# Nanobody substitutions at the helical face of GrdX

The target was the GrdX protein of Zhaonella formicivorans, or possibly a single domain of it. Its site was a mostly helical surface that combined hydrophobic and aromatic side chains with several acidic ones. The binder was a 114-residue nanobody (VHH), numbered sequentially along its chain rather than by an antibody scheme. Every structure and outcome here came from computational prediction, with no binding measured.

Target sequence: MNTRCITNNPLVIKKGLPNIEPVDGNILSVLLAVESEILKGFKLLSHPMSSSIRPDIGPYKTILLSADAGDVDPESMHIIYSSIEYTENLLKNNTGAHWSKESLEDFQFIDLDIIQNFI

Starting nanobody: QVQLQESGGGLVQAGGSLRLSCAASGSDSIIKVMGWYRQAPGKQREFVAISRNEAIAYAGSVKGRFTISRDNAKNTVYLQMNSLEPEDTAVYYCNVFENNIDYWGQGTQVTVSA

Structure prediction before any mutation:
Amino acid sequence: MNTRCITNNPLVIKKGLPNIEPVDGNILSVLLAVESEILKGFKLLSHPMSSSIRPDIGPYKTILLSADAGDVDPESMHIIYSSIEYTENLLKNNTGAHWSKESLEDFQFIDLDIIQNFI
Amino acid sequence: QVQLQESGGGLVQAGGSLRLSCAASGSDSIIKVMGWYRQAPGKQREFVAISRNEAIAYAGSVKGRFTISRDNAKNTVYLQMNSLEPEDTAVYYCNVFENNIDYWGQGTQVTVSA
């Protein structure tokens, strides 16, 4: 596997692939886990905000990282810092939507669909 | 608009230490992402250290010798440079990343003699 897959999405986790690394929590939990890996020298292979669904609306996120660490990548740092700041600001102003099971499953599918050709 | 003022550079013998400081002004809030880069003569600017709150990373070449720290009340970032080597000779630049914009200081010269 040439990638690591950091995700809170149950549909992605159920794929059972060896490169999938589950995160408990919301989108911000995923972003913070990814930041930790970037600071260890792993690079972003997908953009955290590639979905048109805002992080205060859709609760799931799957992010791809390089399999090997190297020197810390400043571009990856800038992208993850911007993504964290954007997400924190939106979540601060939002008490959270309550979604039906069907809506949650739709969000899971949309997130998987964005990245499925790369996992 | 963020403005950056570095200080603390100078000439030091190999094995010595220096502490760089960089004060940031012009932001309405605490600046979260601050760091250090350097550029040796004839080389590209390279990453040295970065801090977002308590999340810190270093370039491999300086890890264990350099320490980044910050004083959020003063919007000031520091770089403690220990066990300096001649290869550390460079202009050191303070960096702030805010709202998708990189801000750079004027740079401070660090020269490490053998």

In the starting model, the nanobody's Val33, Arg52 and Phe97 gathered around the target's Tyr81, while its Phe47 and Ile50 covered the target's Met77. Polar contacts lay around this centre. Each round introduced one or two substitutions into the parent, meaning the best design up to that point.

## Round 1: N100R

N100R in the binder's CDR3 was predicted to give looser binding than the parent. Asn100 had formed a hydrogen bond with the target's Ser82, whereas arginine only grazed that residue. The longer side chain probably carried its polar end past the serine, and the starting design remained the parent.

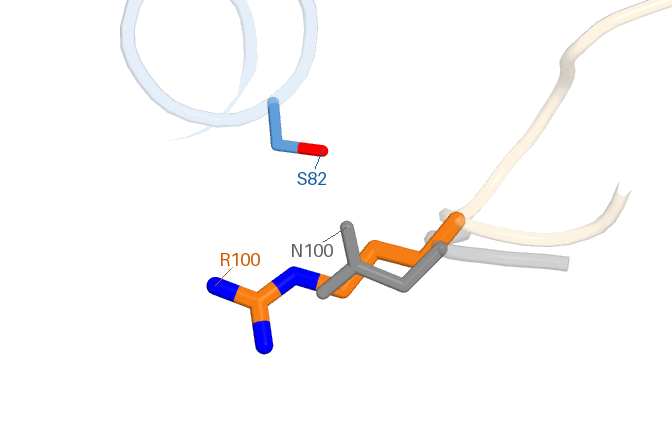
N100R beside the target's Ser82, with the old side chain in gray, the new one in orange and target residues in blue. Each close-up shows one of several predicted models, with close polar atoms joined by dashes; some don't hold up in repeat predictions, and the text doesn't count them.

## Round 2: V33M

For the complex, V33M in CDR1 was modelled as an affinity-reducing change. Val33 had rested against the target's Tyr81, and methionine reached further, to Met77 and His78 as well. The binder's Lys32 exchanged its salt bridge to the target's Glu88 for one to Glu85 and came against Tyr81. Meanwhile, the binder's Phe47 lost the target's Met77, and its Asp102 lost a hydrogen bond to the target's His78. The added reach seemed to come at the expense of neighbouring contacts, so valine stayed.

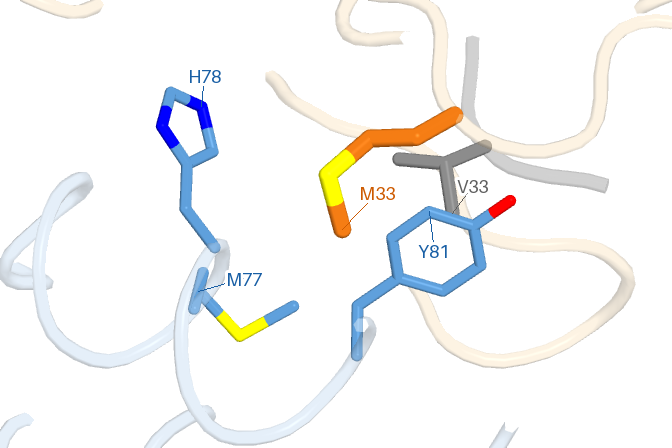
V33M with the target's Met77, His78 and Tyr81.

## Round 3: R52P and F97E

With R52P in CDR2 and F97E in CDR3, interaction with the target was predicted to be strongly disfavoured. Arg52 had lain along the target's Glu35 and Tyr81, forming a salt bridge with the glutamate, and Phe97 had covered His78 and Tyr81. The variant could not be placed reliably. Proline removed a positive charge and glutamate brought a negative one to an already acidic surface, but their effects could not be separated. Neither was kept.

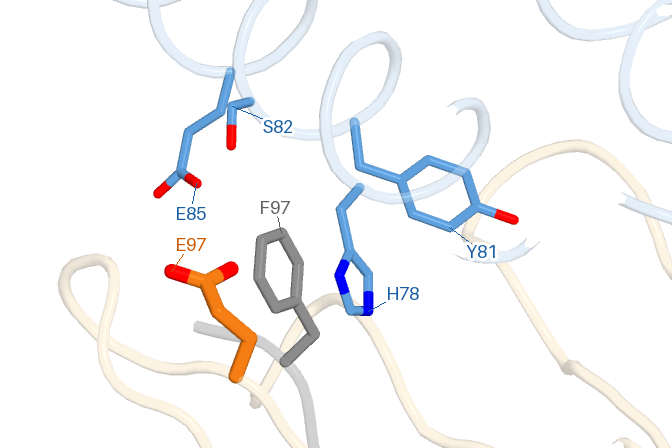
F97E laid onto the parent's pose, with the target's His78, Tyr81, Ser82 and Glu85.

## Round 4: A55H and D102A

A55H in CDR2 together with D102A in CDR3 gave much looser predicted binding than the parent. Ala55 had only brushed the target's Glu35 and Leu39, while Asp102 had hydrogen-bonded to His78. No dependable binding position emerged for the variant. Histidine may have crowded the helix, and alanine could not supply the aspartate's hydrogen bond. Either could have been responsible, and both were dropped.

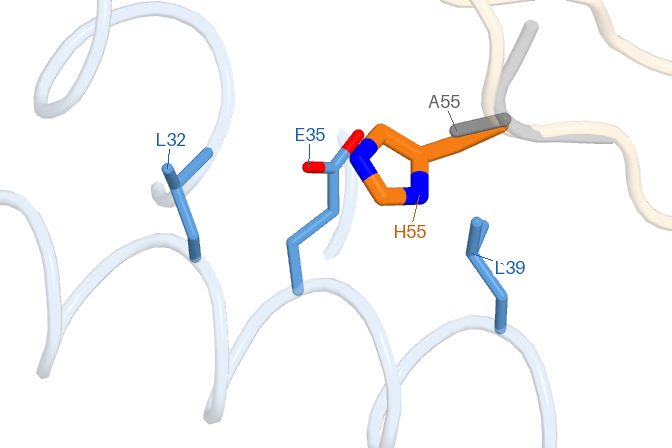
A55H laid onto the parent's pose, with the target's Leu32, Glu35 and Leu39.

## Round 5: K32F

K32F in CDR1 was computed to reduce affinity sharply. Lys32 had formed a salt bridge with the target's Glu88, and with phenylalanine the arrangement of the complex became uncertain. A neutral ring could not pair with the carboxylate, which suggested that charge mattered at this edge of the site. Lysine was retained.

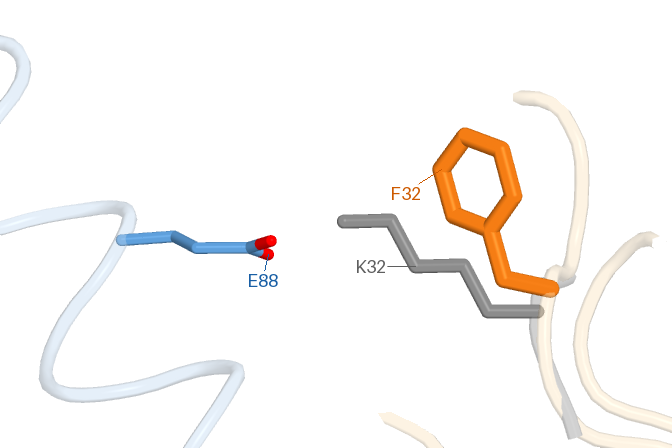
K32F near the target's Glu88.

## Round 6: F97Y

Under F97Y in CDR3, the modelled interaction was heavily disfavoured. Phe97 had sat against the target's His78 and Tyr81, but the tyrosine variant found no trustworthy placement. The only addition was a hydroxyl group, which may have lacked room or a hydrogen-bonding partner. The parent was unchanged.

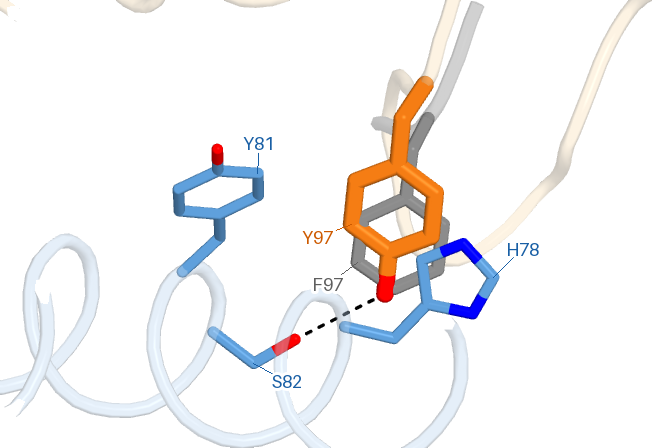
F97Y with the target's His78, Tyr81 and Ser82.

## Round 7: A57G

A57G in CDR2 was predicted to bind more tightly than the parent. Ala57 had pressed against the target's Leu39, and glycine kept only a faint contact there. Less contact did not by itself explain a gain, although removing the methyl group may have relieved crowding or let the backbone settle more comfortably. This variant became the parent.

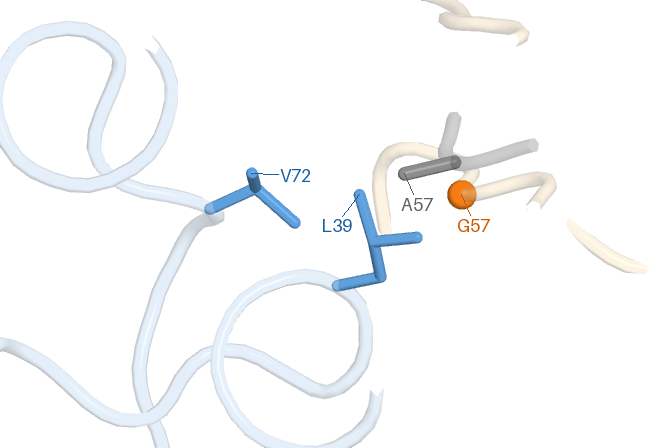
A57G with the target's Leu39 and Val72.

## Round 8: R52K

R52K in CDR2 came out as a strongly affinity-reducing change in the model. In the new parent, Arg52 lay against the target's Glu35, Tyr81 and Ile84 and retained its salt bridge to Glu35. Lysine preserved the charge, yet the complex was no longer reliably defined. Arginine's greater reach and flat guanidinium group probably let it serve the glutamate and the aromatic ring together, so charge alone appeared insufficient. Arginine stayed.

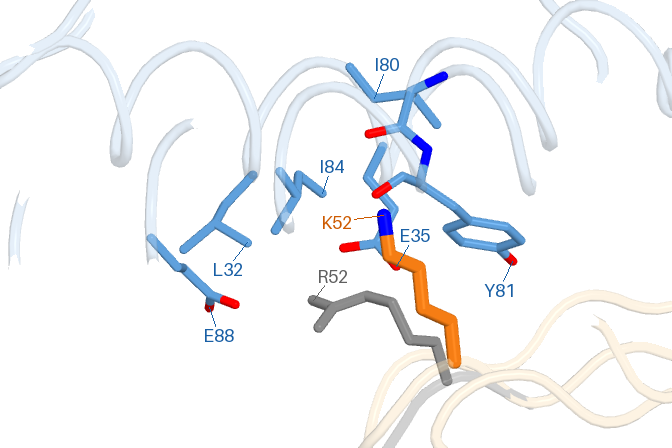
R52K laid onto the parent's pose, with target residues including Glu35, Tyr81 and Ile84.

## Round 9: R52A

With R52A, association with the target was expected to be strongly disfavoured. Alanine had neither the charge for the target's Glu35 nor the length to follow arginine along Tyr81 and Ile84, and the variant's position was left unresolved. Since a small residue also fared poorly, the arginine seemed to contribute actively to the interface. The substitution was discarded.

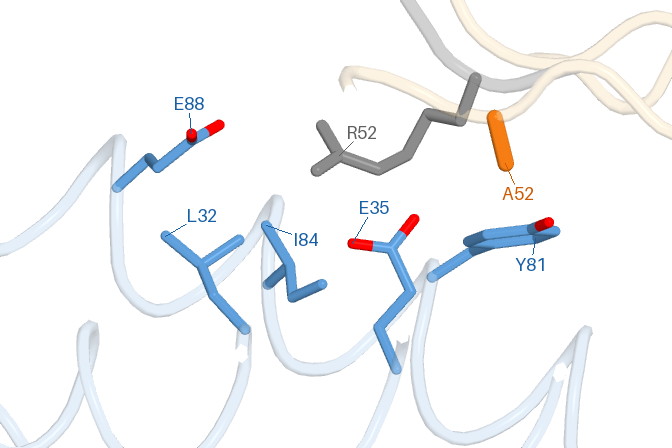
R52A laid onto the parent's pose, with target residues including Glu35, Tyr81 and Ile84.

## Round 10: G57W

G57W in CDR2 produced far looser predicted binding than the parent. Gly57 had just skimmed the target's Leu39, and the tryptophan variant gave no credible complex. Where even alanine had been less favourable than glycine, an indole ring was probably too large to accommodate. Glycine was kept.

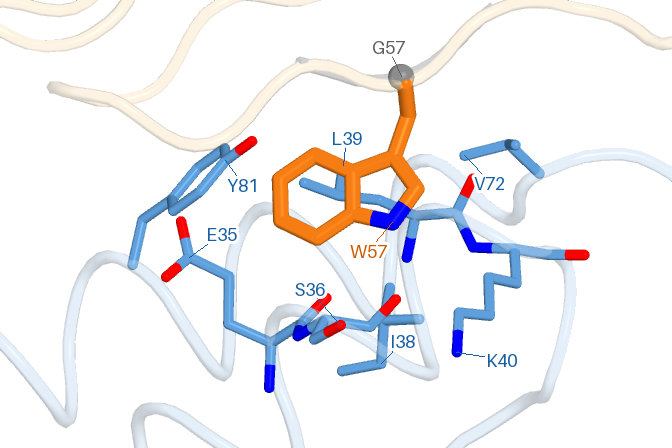
G57W laid onto the parent's pose, with target residues including Ile38, Leu39, Val72 and Tyr81.

## Round 11: G57I

G57I was also modelled as a large loss of affinity. Glycine's light contact with the target's Leu39 gave way to an uncertain placement of the whole binder. Isoleucine was a reasonable chemical match for leucine, but its branched bulk probably kept the surfaces apart. The parent again kept glycine.

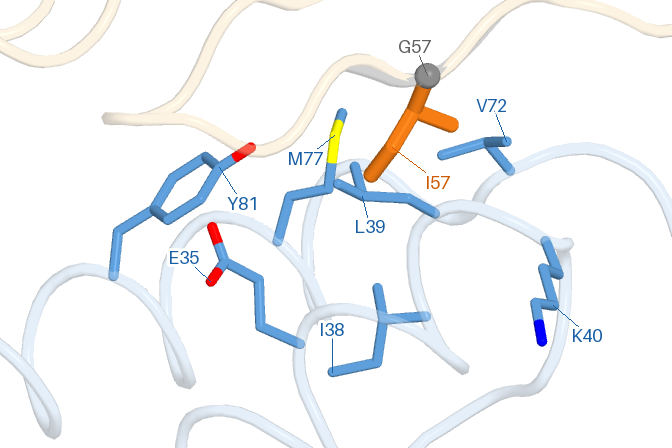
G57I laid onto the parent's pose, with target residues including Leu39, Val72 and Met77.

## Round 12: R52V

Under R52V in CDR2, binding was predicted to be greatly disfavoured. Arginine's contacts with the target's Glu35, Tyr81 and Ile84 were replaced by no well-defined interface. Valine offered a hydrophobic surface but was short and uncharged. Taken with lysine and alanine, this pointed to a need for arginine's shape and charge together, and the parent stood.

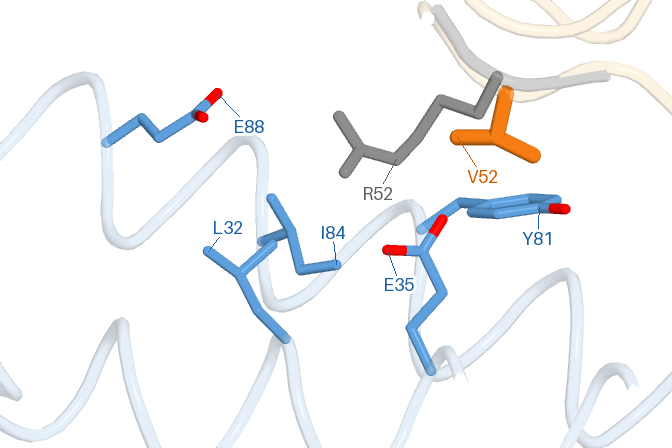
R52V laid onto the parent's pose, with target residues including Glu35, Tyr81 and Ile84.

## Round 13: I50L and F97I

I50L in CDR2 together with F97I in CDR3 gave predicted binding roughly equivalent to the parent's. Leu50 met the target's Met77 and Tyr81, as Ile50 had in the parent, while Ile97 kept phenylalanine's contact with His78 but lost Tyr81.

Elsewhere, the binder's Ala55 came against the target's Tyr81 and hydrogen-bonded to it through the backbone, and the binder's Phe47 shifted from the target's Val72 to Pro74. The binder's Arg52 no longer lay closely against the target's Glu35, and its Asn100 lost the hydrogen bond to the target's Ser82. Gains and losses apparently balanced, and the pair was not adopted. An aromatic ring at position 97 was thus dispensable, at least alongside Leu50.

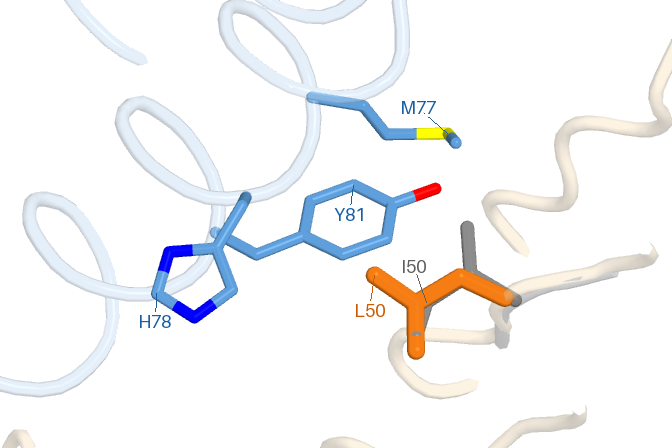
I50L with the target's Met77, His78 and Tyr81, the parent laid onto the variant's pose.

## Round 14: V33I

V33I in CDR1 was computed to lower affinity substantially. Val33 had contacted the target's Tyr81, whereas the isoleucine variant could not be positioned with any certainty. Both larger residues tried here fared worse than valine, suggesting a tight space in which flexible methionine could adjust more easily than branched isoleucine. Valine remained.

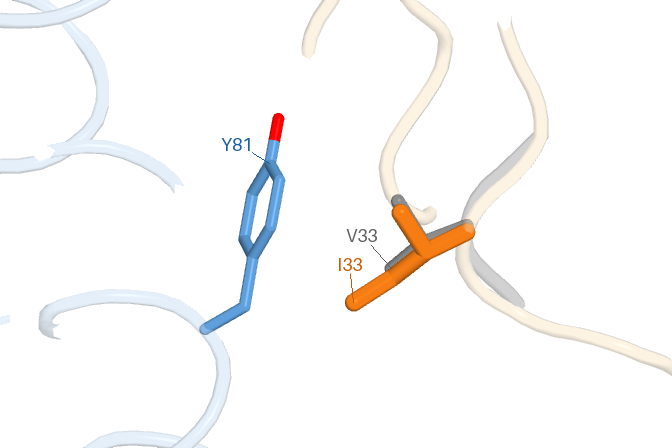
V33I laid onto the parent's pose, next to the target's Tyr81.

## Round 15: E54D

With E54D in CDR2, the interaction was predicted to be favoured. Neither glutamate nor aspartate made a persistent contact with the target, so the contacts did not explain the gain. The shorter side chain, with the same charge, may have suited the loop's conformation. This variant became the parent.

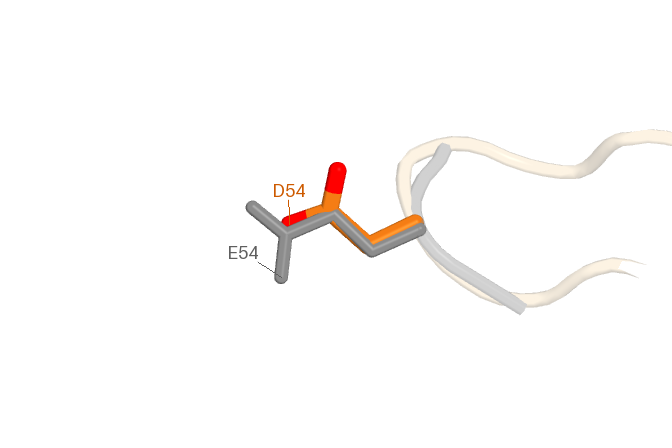
E54D, with no target residue close enough to be drawn.

## Round 16: S29Y and N100S

S29Y in CDR1 together with N100S in CDR3 gave tighter predicted binding than the parent. Position 29 had no lasting target contact before or after. Ser100 preserved asparagine's hydrogen bond to the target's Ser82, and the backbone of the binder's Asn99 gained one to the target's Glu85. A smaller residue at position 100 may have let the loop approach more closely, but neither substitution was tested alone. Both were carried forward.

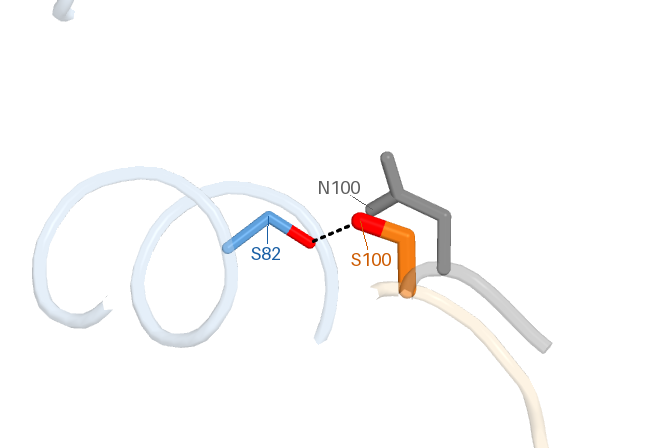
N100S beside the target's Ser82.

## The resulting design

The best design carried S29Y, E54D, A57G and N100S. Its predicted binding was far better than that of the starting nanobody, and its interface was modelled with confidence.

Final sequence: QVQLQESGGGLVQAGGSLRLSCAASGSDYIIKVMGWYRQAPGKQREFVAISRNDAIGYAGSVKGRFTISRDNAKNTVYLQMNSLEPEDTAVYYCNVFENSIDYWGQGTQVTVSA

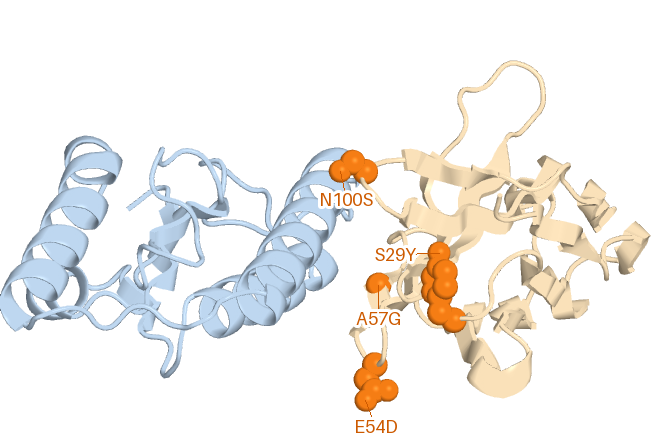
The whole final complex, with the target in pale blue, the binder in pale orange and side chains that differ from the start as orange spheres.

## What the predictions favoured

The predictions favoured a close hydrophobic fit around the target's Tyr81, Met77 and His78. On the binder, this meant a compact valine at 33, phenylalanine at framework position 47, an aliphatic residue at 50 and a nonpolar one at 97. Phenylalanine served at 97, with isoleucine tolerated in combination with Leu50.

Around that centre, the models favoured arginine specifically at binder position 52, facing the target's Glu35 and Tyr81, and lysine at 32, facing Glu88. In CDR3, a short polar residue at 100 bonded to the target's Ser82, the Asn99 backbone to Glu85 and Asp102 to His78. Glycine was preferred at 57 and, without a direct contact, aspartate at 54.

The changes to avoid, by these predictions, were added bulk at binder positions 33 and 57, tyrosine at 97, arginine at 100, an aromatic ring in place of Lys32 and any of the tested replacements for Arg52, even lysine.